# Side-chain changes in a minibinder against a bacterial AbfB domain

A tryptophan on one of the target's strands offers a binder both a broad ring to pack against and a backbone to hydrogen-bond with. The target is a bacterial AbfB domain-containing protein, and the binder has 67 residues. All structures and binding effects here are computed, not measured.

Target sequence: MYISFQSFNFTELFIRHANFVGELTSVVSDLDKNDASFKIERGLGDTKLVSFRSLNFNSYYLRHQNFEIKLHENVGERFGGHEPDNQFLADATFIWRPGNADSTASSFESLNFPGRYIRHRNLHLYLESGDDDLFRKDSTFRIVPGFAQPTSPIIG

Starting binder: MEYINFIELFEDVGYINEKNEFEKDPDKTNEEIKEKIEKKAKKKSKAIKKIILTLLKIYLKEEEKKQ

Co-folded model of the target and the binder:
Amino acid sequence: MYISFQSFNFTELFIRHANFVGELTSVVSDLDKNDASFKIERGLGDTKLVSFRSLNFNSYYLRHQNFEIKLHENVGERFGGHEPDNQFLADATFIWRPGNADSTASSFESLNFPGRYIRHRNLHLYLESGDDDLFRKDSTFRIVPGFAQPTSPIIG
Amino acid sequence: MEYINFIELFEDVGYINEKNEFEKDPDKTNEEIKEKIEKKAKKKSKAIKKIILTLLKIYLKEEEKKQ
């Protein structure tokens, strides 16, 4: 299932990767649509939680690093799981919560930094905590159908 | 605090493949998947239920396009 993340408070803007950095932008071109489309998967660091695989960089996931959101490769997956990077697996795993600003939307709390959420600030994405209305809105996103979809082989 | 338990949500309607991705059970119709997910959603709070039903709509719409 491929989805896109609409900002709650900048409703014309969506999460995408750009040069492997998480950004909030409008989605216009086919490249924008691919960059803004993610697959929801069971969490790499906890199967009850979630991770977000990129559509167009198929071995790459959204993860936090130094409290910034990046798109990085799960190199352990490339080696068939024989050499896992447990830091990466945890960094790429998020708790899917009702939205901090609106419970019908979504917020994404870090598995390994409790109380920190994916939030936008100055059109970039960070992993931060907060307790004011701006933080609650900046950390709230609506899940919408992905702007792009892959051709997936389904063998039935 | 409440959250979406990803495994619990999809465990009766599909599999986890070799790439750690969810795939629907090919023997299940979209209506069977809808019914099972809706039953799970009814057991959740109002907030979680709304999120689950939004996901279900997106999922079923994608499955219809694969036909």

The binder meets that tryptophan, Trp96, with its N-terminal loop and third helix, while its first helix and strands lie near the target's Arg42.

## 1. I48T

Binder Ile48, in the third helix, rests on target Pro98. It seems that I48T is unfavorable to predicted binding. Threonine makes no steady contact, probably being too small and polar to cover the proline ring.

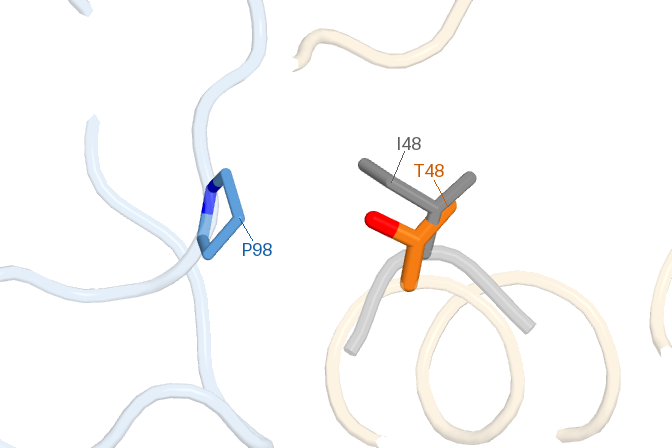
I48T near target Pro98, with the old side chain gray, the new one orange and target residues blue. The close-ups each come from a single predicted structure, whose polar contacts are dashed; only those that persist from model to model count as bonds in the text.

## 2. I4M and Y59I

Binder Ile4 packs against target Trp96 and shares a backbone hydrogen bond with it; binder Tyr59, in the third helix, only grazes target Met1. Together, I4M and Y59I are expected to weaken the complex. Met4 keeps both interactions and Ile59 packs on target Met1, but hydrogen bonds to target Arg53 and Gln149 disappear. Neither change can be singled out.

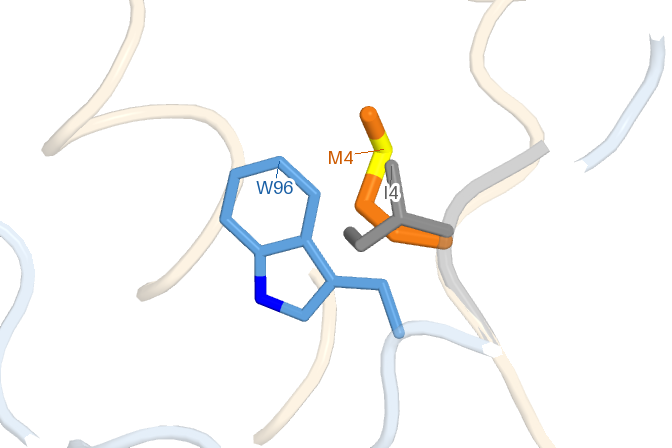
I4M beside target Trp96.

## 3. I7M

Binder Ile7, in the first helix, touches target Thr47. The I7M variant is a stronger predicted binder and becomes the current lead. Methionine reaches target Arg42, perhaps because an unbranched chain can lie along the arginine's aliphatic stem.

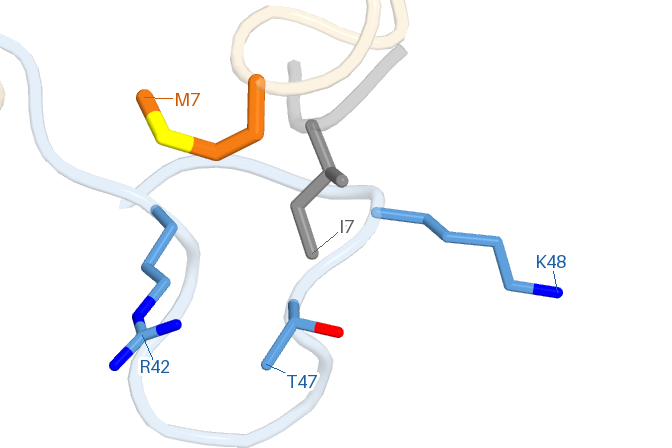
I7M with target Arg42, Thr47 and Lys48.

## 4. L55I

In the third helix, binder Leu55 contacts target Met1 and Trp96. L55I appears favorable to modelled binding and is carried forward with Met7. Isoleucine keeps the same partners, while binder Phe6 gains contact with target Trp96 and binder Ile51 with target Pro98. Branching nearer the backbone may help this hydrophobic cluster settle.

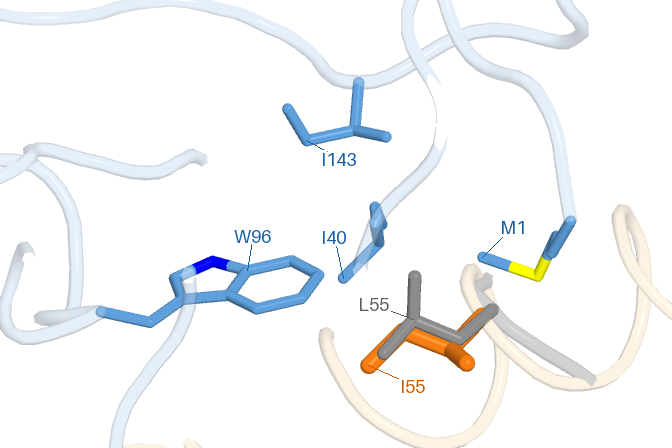
L55I among target Met1, Ile40, Trp96 and Ile143.

## 5. I4Y

Binder Ile4, against target Trp96, now changes alone. I4Y is expected to weaken the complex greatly. Tyrosine preserves the local interactions, but the binder's third helix loses packing on target Pro98, Ile143 and Met1. The ring may be bulky enough to nudge that helix away.

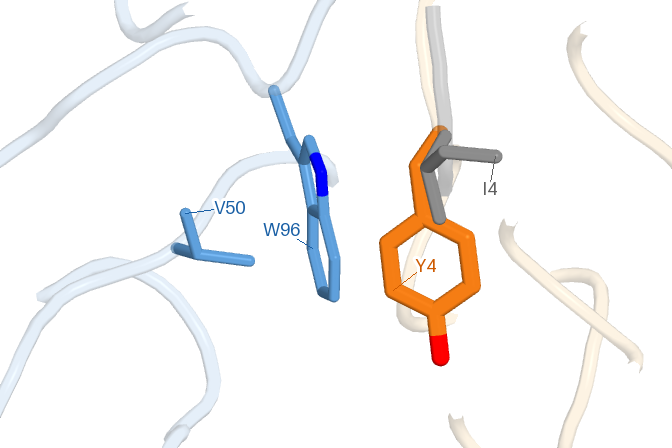
I4Y with target Val50 and Trp96.

## 6. N20D

Binder Asn20, on the second strand, hydrogen-bonds to target Glu41 and Arg42. The N20D variant is predicted to bind more weakly than the current lead. Aspartate forms a salt bridge with the arginine, but lacks the amide's hydrogen-bond donor and brings negative charge near the glutamate, which may outweigh the gain.

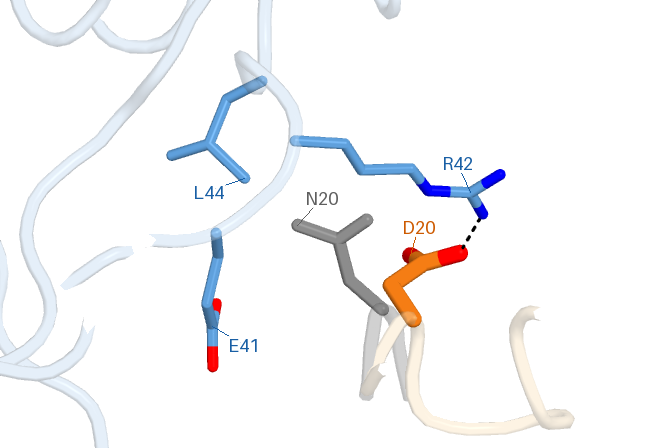
N20D with target Glu41, Arg42 and Leu44.

## 7. E21D

Next along that strand, binder Glu21 lightly brushes target Lys39 and Glu41. In the model, E21D is highly unfavorable to binding. Aspartate pairs with the lysine but sits close to the target's glutamate; a shorter side chain may have less freedom to escape that repulsion.

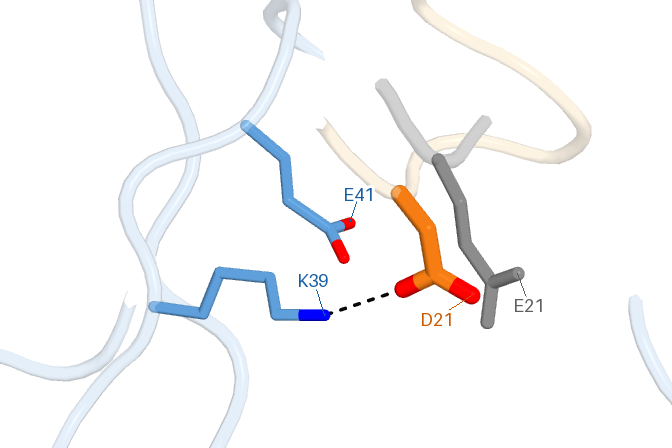
E21D with target Lys39 and Glu41.

## 8. I51N

Binder Ile51, in the third helix, covers target Trp96 and Pro98. I51N is expected to loosen the complex. Asparagine hydrogen-bonds to target Ser106 and the backbone of target Ser103 and Ala105, but gives up both rings. Polar contacts that water could also supply probably repay that loss poorly.

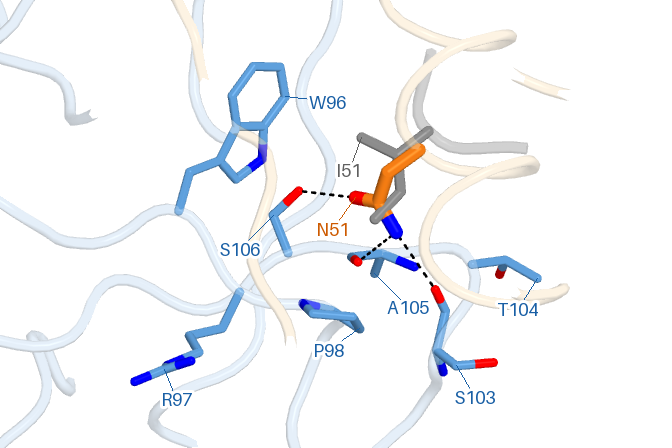
I51N with target Trp96, Pro98, Ser103, Ala105 and Ser106.

## 9. E21K

This change reverses the charge of binder Glu21, at the fringe of target Lys39 and Glu41. The E21K variant is a weaker predicted binder than the current lead. Lysine finds a salt bridge with target Glu77 but approaches target Arg53. As with aspartate, a new ion pair seems offset by a like-charged neighbor.

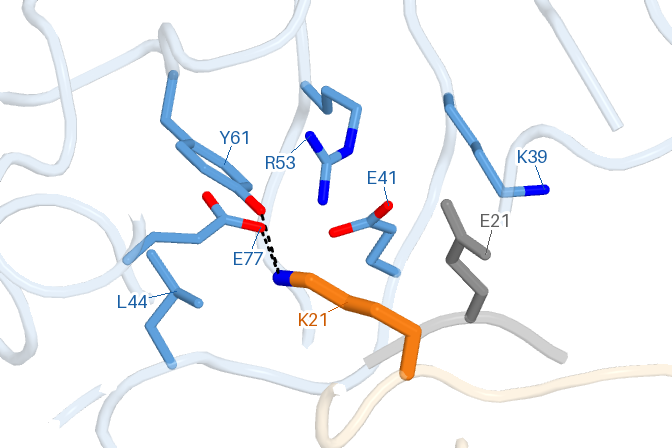
E21K with target Lys39, Glu41, Arg53 and Glu77.

## 10. I4A and M7W

Binder Ile4 lies on target Trp96, and binder Met7 on target Arg42. Combining I4A and M7W looks strongly unfavorable to computed binding. Ala4 retains its contacts, and Trp7 spreads over target Ile40 to Arg42, Lys48 and Val50, hydrogen-bonding to the target's Leu49 backbone. Binder Asn20 loses its bond to target Arg42. Crowding by tryptophan or thinner packing by alanine could be responsible.

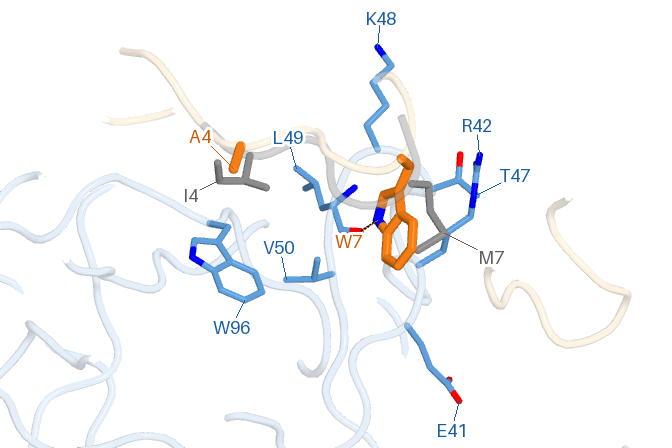
M7W and I4A with target Arg42, Lys48, Leu49, Val50 and Trp96.

## 11. I55S

Binder Ile55 spans target Met1 and Trp96. I55S is expected to weaken the complex. Serine touches only the methionine, presumably leaving a polar gap beside the tryptophan.

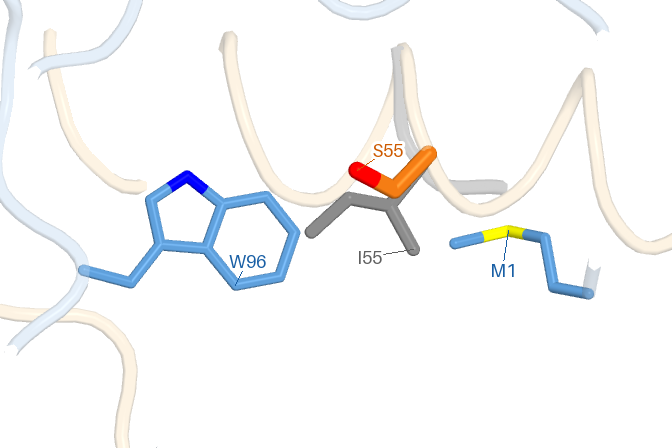
I55S with target Met1 and Trp96.

## 12. Y59T

Binder Tyr59 makes only glancing contact with target Met1. The Y59T variant is predicted to bind far more weakly than the current lead. Threonine touches the methionine just as lightly, so direct contacts do not explain the drop.

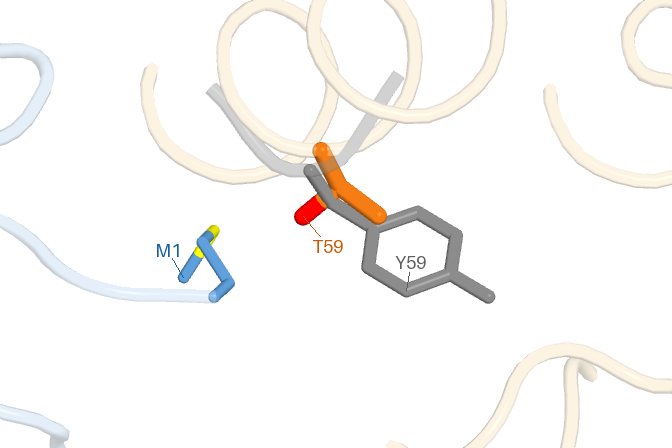
Y59T near target Met1.

## 13. I58M

Binder Ile58, in the third helix, fills a patch formed by target Met1, Ile3, Ile143, Val144 and Pro145. I58M seems inconsequential for predicted binding, and isoleucine stays. Methionine reaches the same residues, suggesting that the patch accepts either shape at this size.

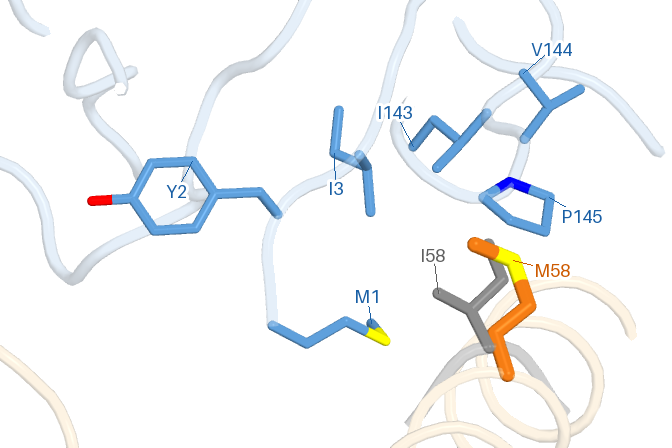
I58M among target Met1, Ile3, Ile143, Val144 and Pro145.

## 14. E2L and I4Q

Binder Glu2 touches target Pro98 and bonds through its backbone to target Arg97, while binder Ile4 holds target Trp96. E2L with I4Q is expected to weaken the complex severely. The model cannot place this variant reliably, so its contacts are unknown. Either change might unsettle the binder's N-terminal loop.

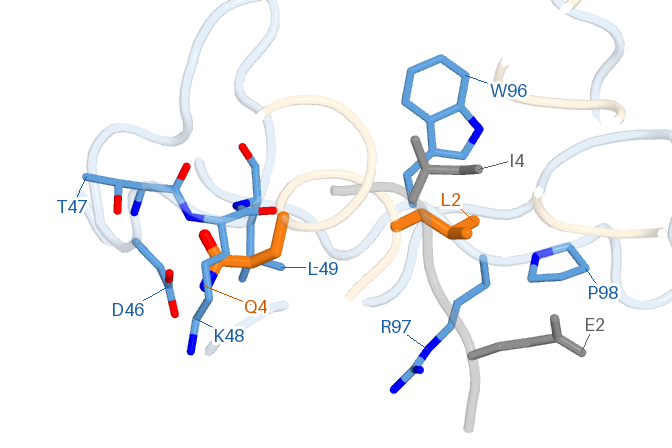
E2L and I4Q, laid onto the earlier design's pose, with target Trp96, Arg97 and Pro98.

## 15. I58V

Here binder Ile58 loses a carbon in the patch between target Met1 and Pro145. The I58V variant is a much weaker predicted binder than the current lead. Valine no longer reaches target Ile3 or Ile143. Since methionine was tolerated, reach probably matters more here than branching.

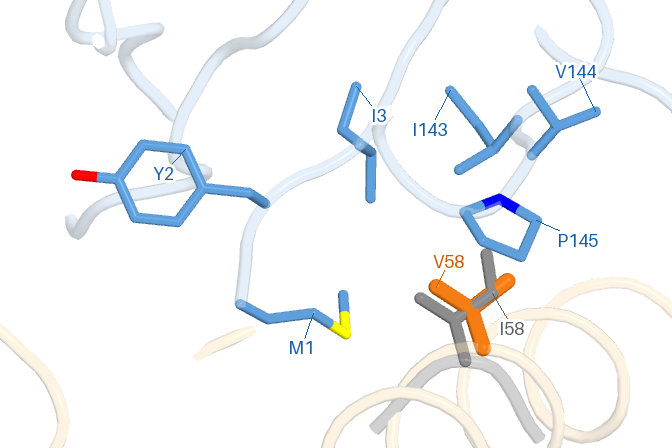
I58V among target Met1, Ile3, Ile143, Val144 and Pro145.

## 16. F6L

Binder Phe6, in the first helix, nestles among target Met1, Ile40, Val50 and Trp96. F6L appears very unfavorable to modelled binding. Leucine keeps only the tryptophan contact, suggesting that it takes a broad ring to span this hollow.

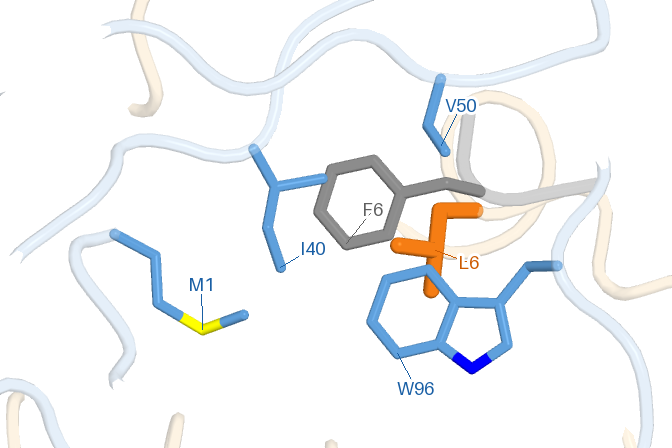
F6L among target Met1, Ile40, Val50 and Trp96.

## 17. I55V and Y59W

Binder Ile55 contacts target Met1 and Trp96, and binder Tyr59, a turn away, skims the same methionine. I55V with Y59W is expected to strengthen the complex, and both enter the current lead. Val55 keeps its partners and adds target Ile143, while Trp59 packs on target Met1. A smaller residue beside a larger one may fit this surface better, though the credit cannot be divided.

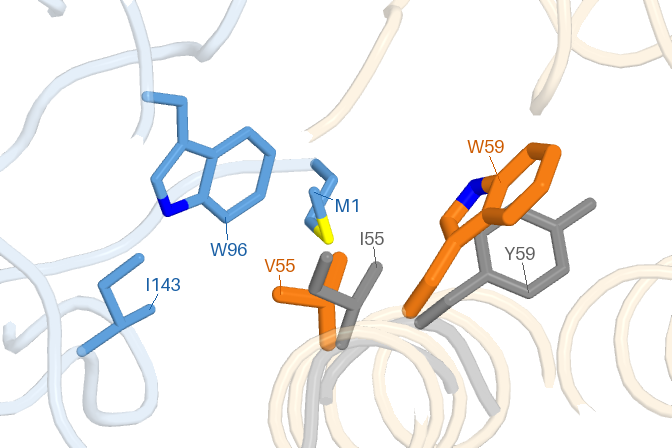
I55V and Y59W with target Met1, Trp96 and Ile143.

## 18. A47N

Binder Ala47, in the third helix, sits against target Pro98 and Ser103. The A47N variant is predicted to bind less well than the current lead. Asparagine keeps both contacts and hydrogen-bonds to the serine, but binder Lys19 and Glu21 lose interactions with target Arg53. The extra bulk may shift the binder.

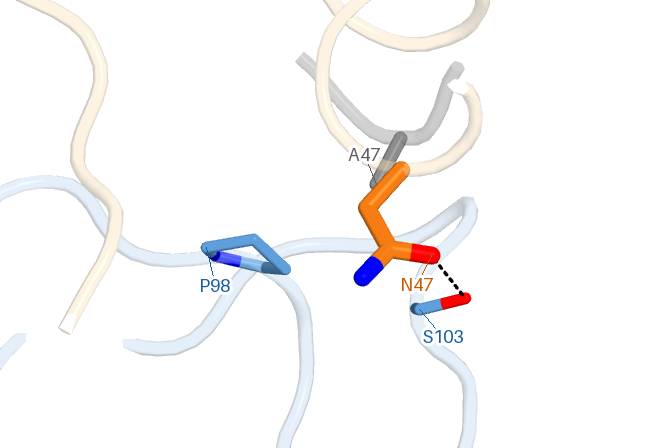
A47N with target Pro98 and Ser103.

## 19. N5Y and V55M

Binder Asn5, in the N-terminal loop, leans on target Lys48; binder Val55 touches target Met1, Trp96 and Ile143. Together, N5Y and V55M seem highly unfavorable to predicted binding. Tyr5 stays on the lysine, but Met55 loses target Met1, and binder contacts with target Thr47, Arg42 and Arg53 lapse. Either larger side chain could be disturbing the fit.

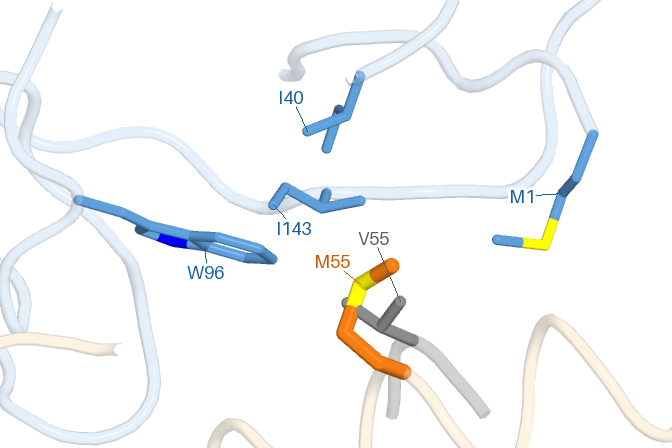
V55M among target Met1, Ile40, Trp96 and Ile143.

## The final design

The best design is variant 17, which differs from the start by I7M, L55V and Y59W. It is predicted to bind far better than the starting design, with a confidently modelled interface, in which binder Met7 rests on target Thr47.

Final binder: MEYINFMELFEDVGYINEKNEFEKDPDKTNEEIKEKIEKKAKKKSKAIKKIILTVLKIWLKEEEKKQ

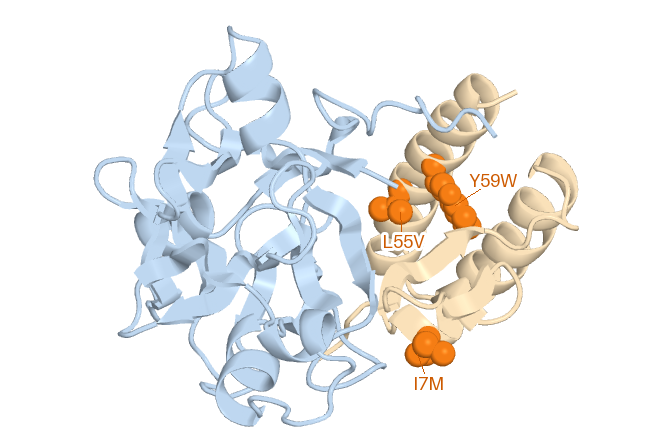
The final complex, with the target pale blue, the binder pale orange and side chains that differ from the start as orange spheres.

## What this target wants

The predictions favor well-fitted hydrophobic cover over the target's Trp96, Pro98 and the patch around Met1 and Ile143. On the binder, that means isoleucine at 4, 48 and 51, phenylalanine at 6, methionine at 7 and a small residue at 47. Position 55 prefers a β-branched hydrophobe, position 58 needs the reach of isoleucine or methionine, and position 59 does best with a large aromatic, with tryptophan tested only alongside Val55.

Along the target's charged strands, the predictions favor keeping binder Asn20 and Glu21. They argue against adding salt bridges beside like charges, trading ring packing for hydrogen bonds, shrinking binder Phe6 or Ile58, and placing a bulky ring at binder position 4.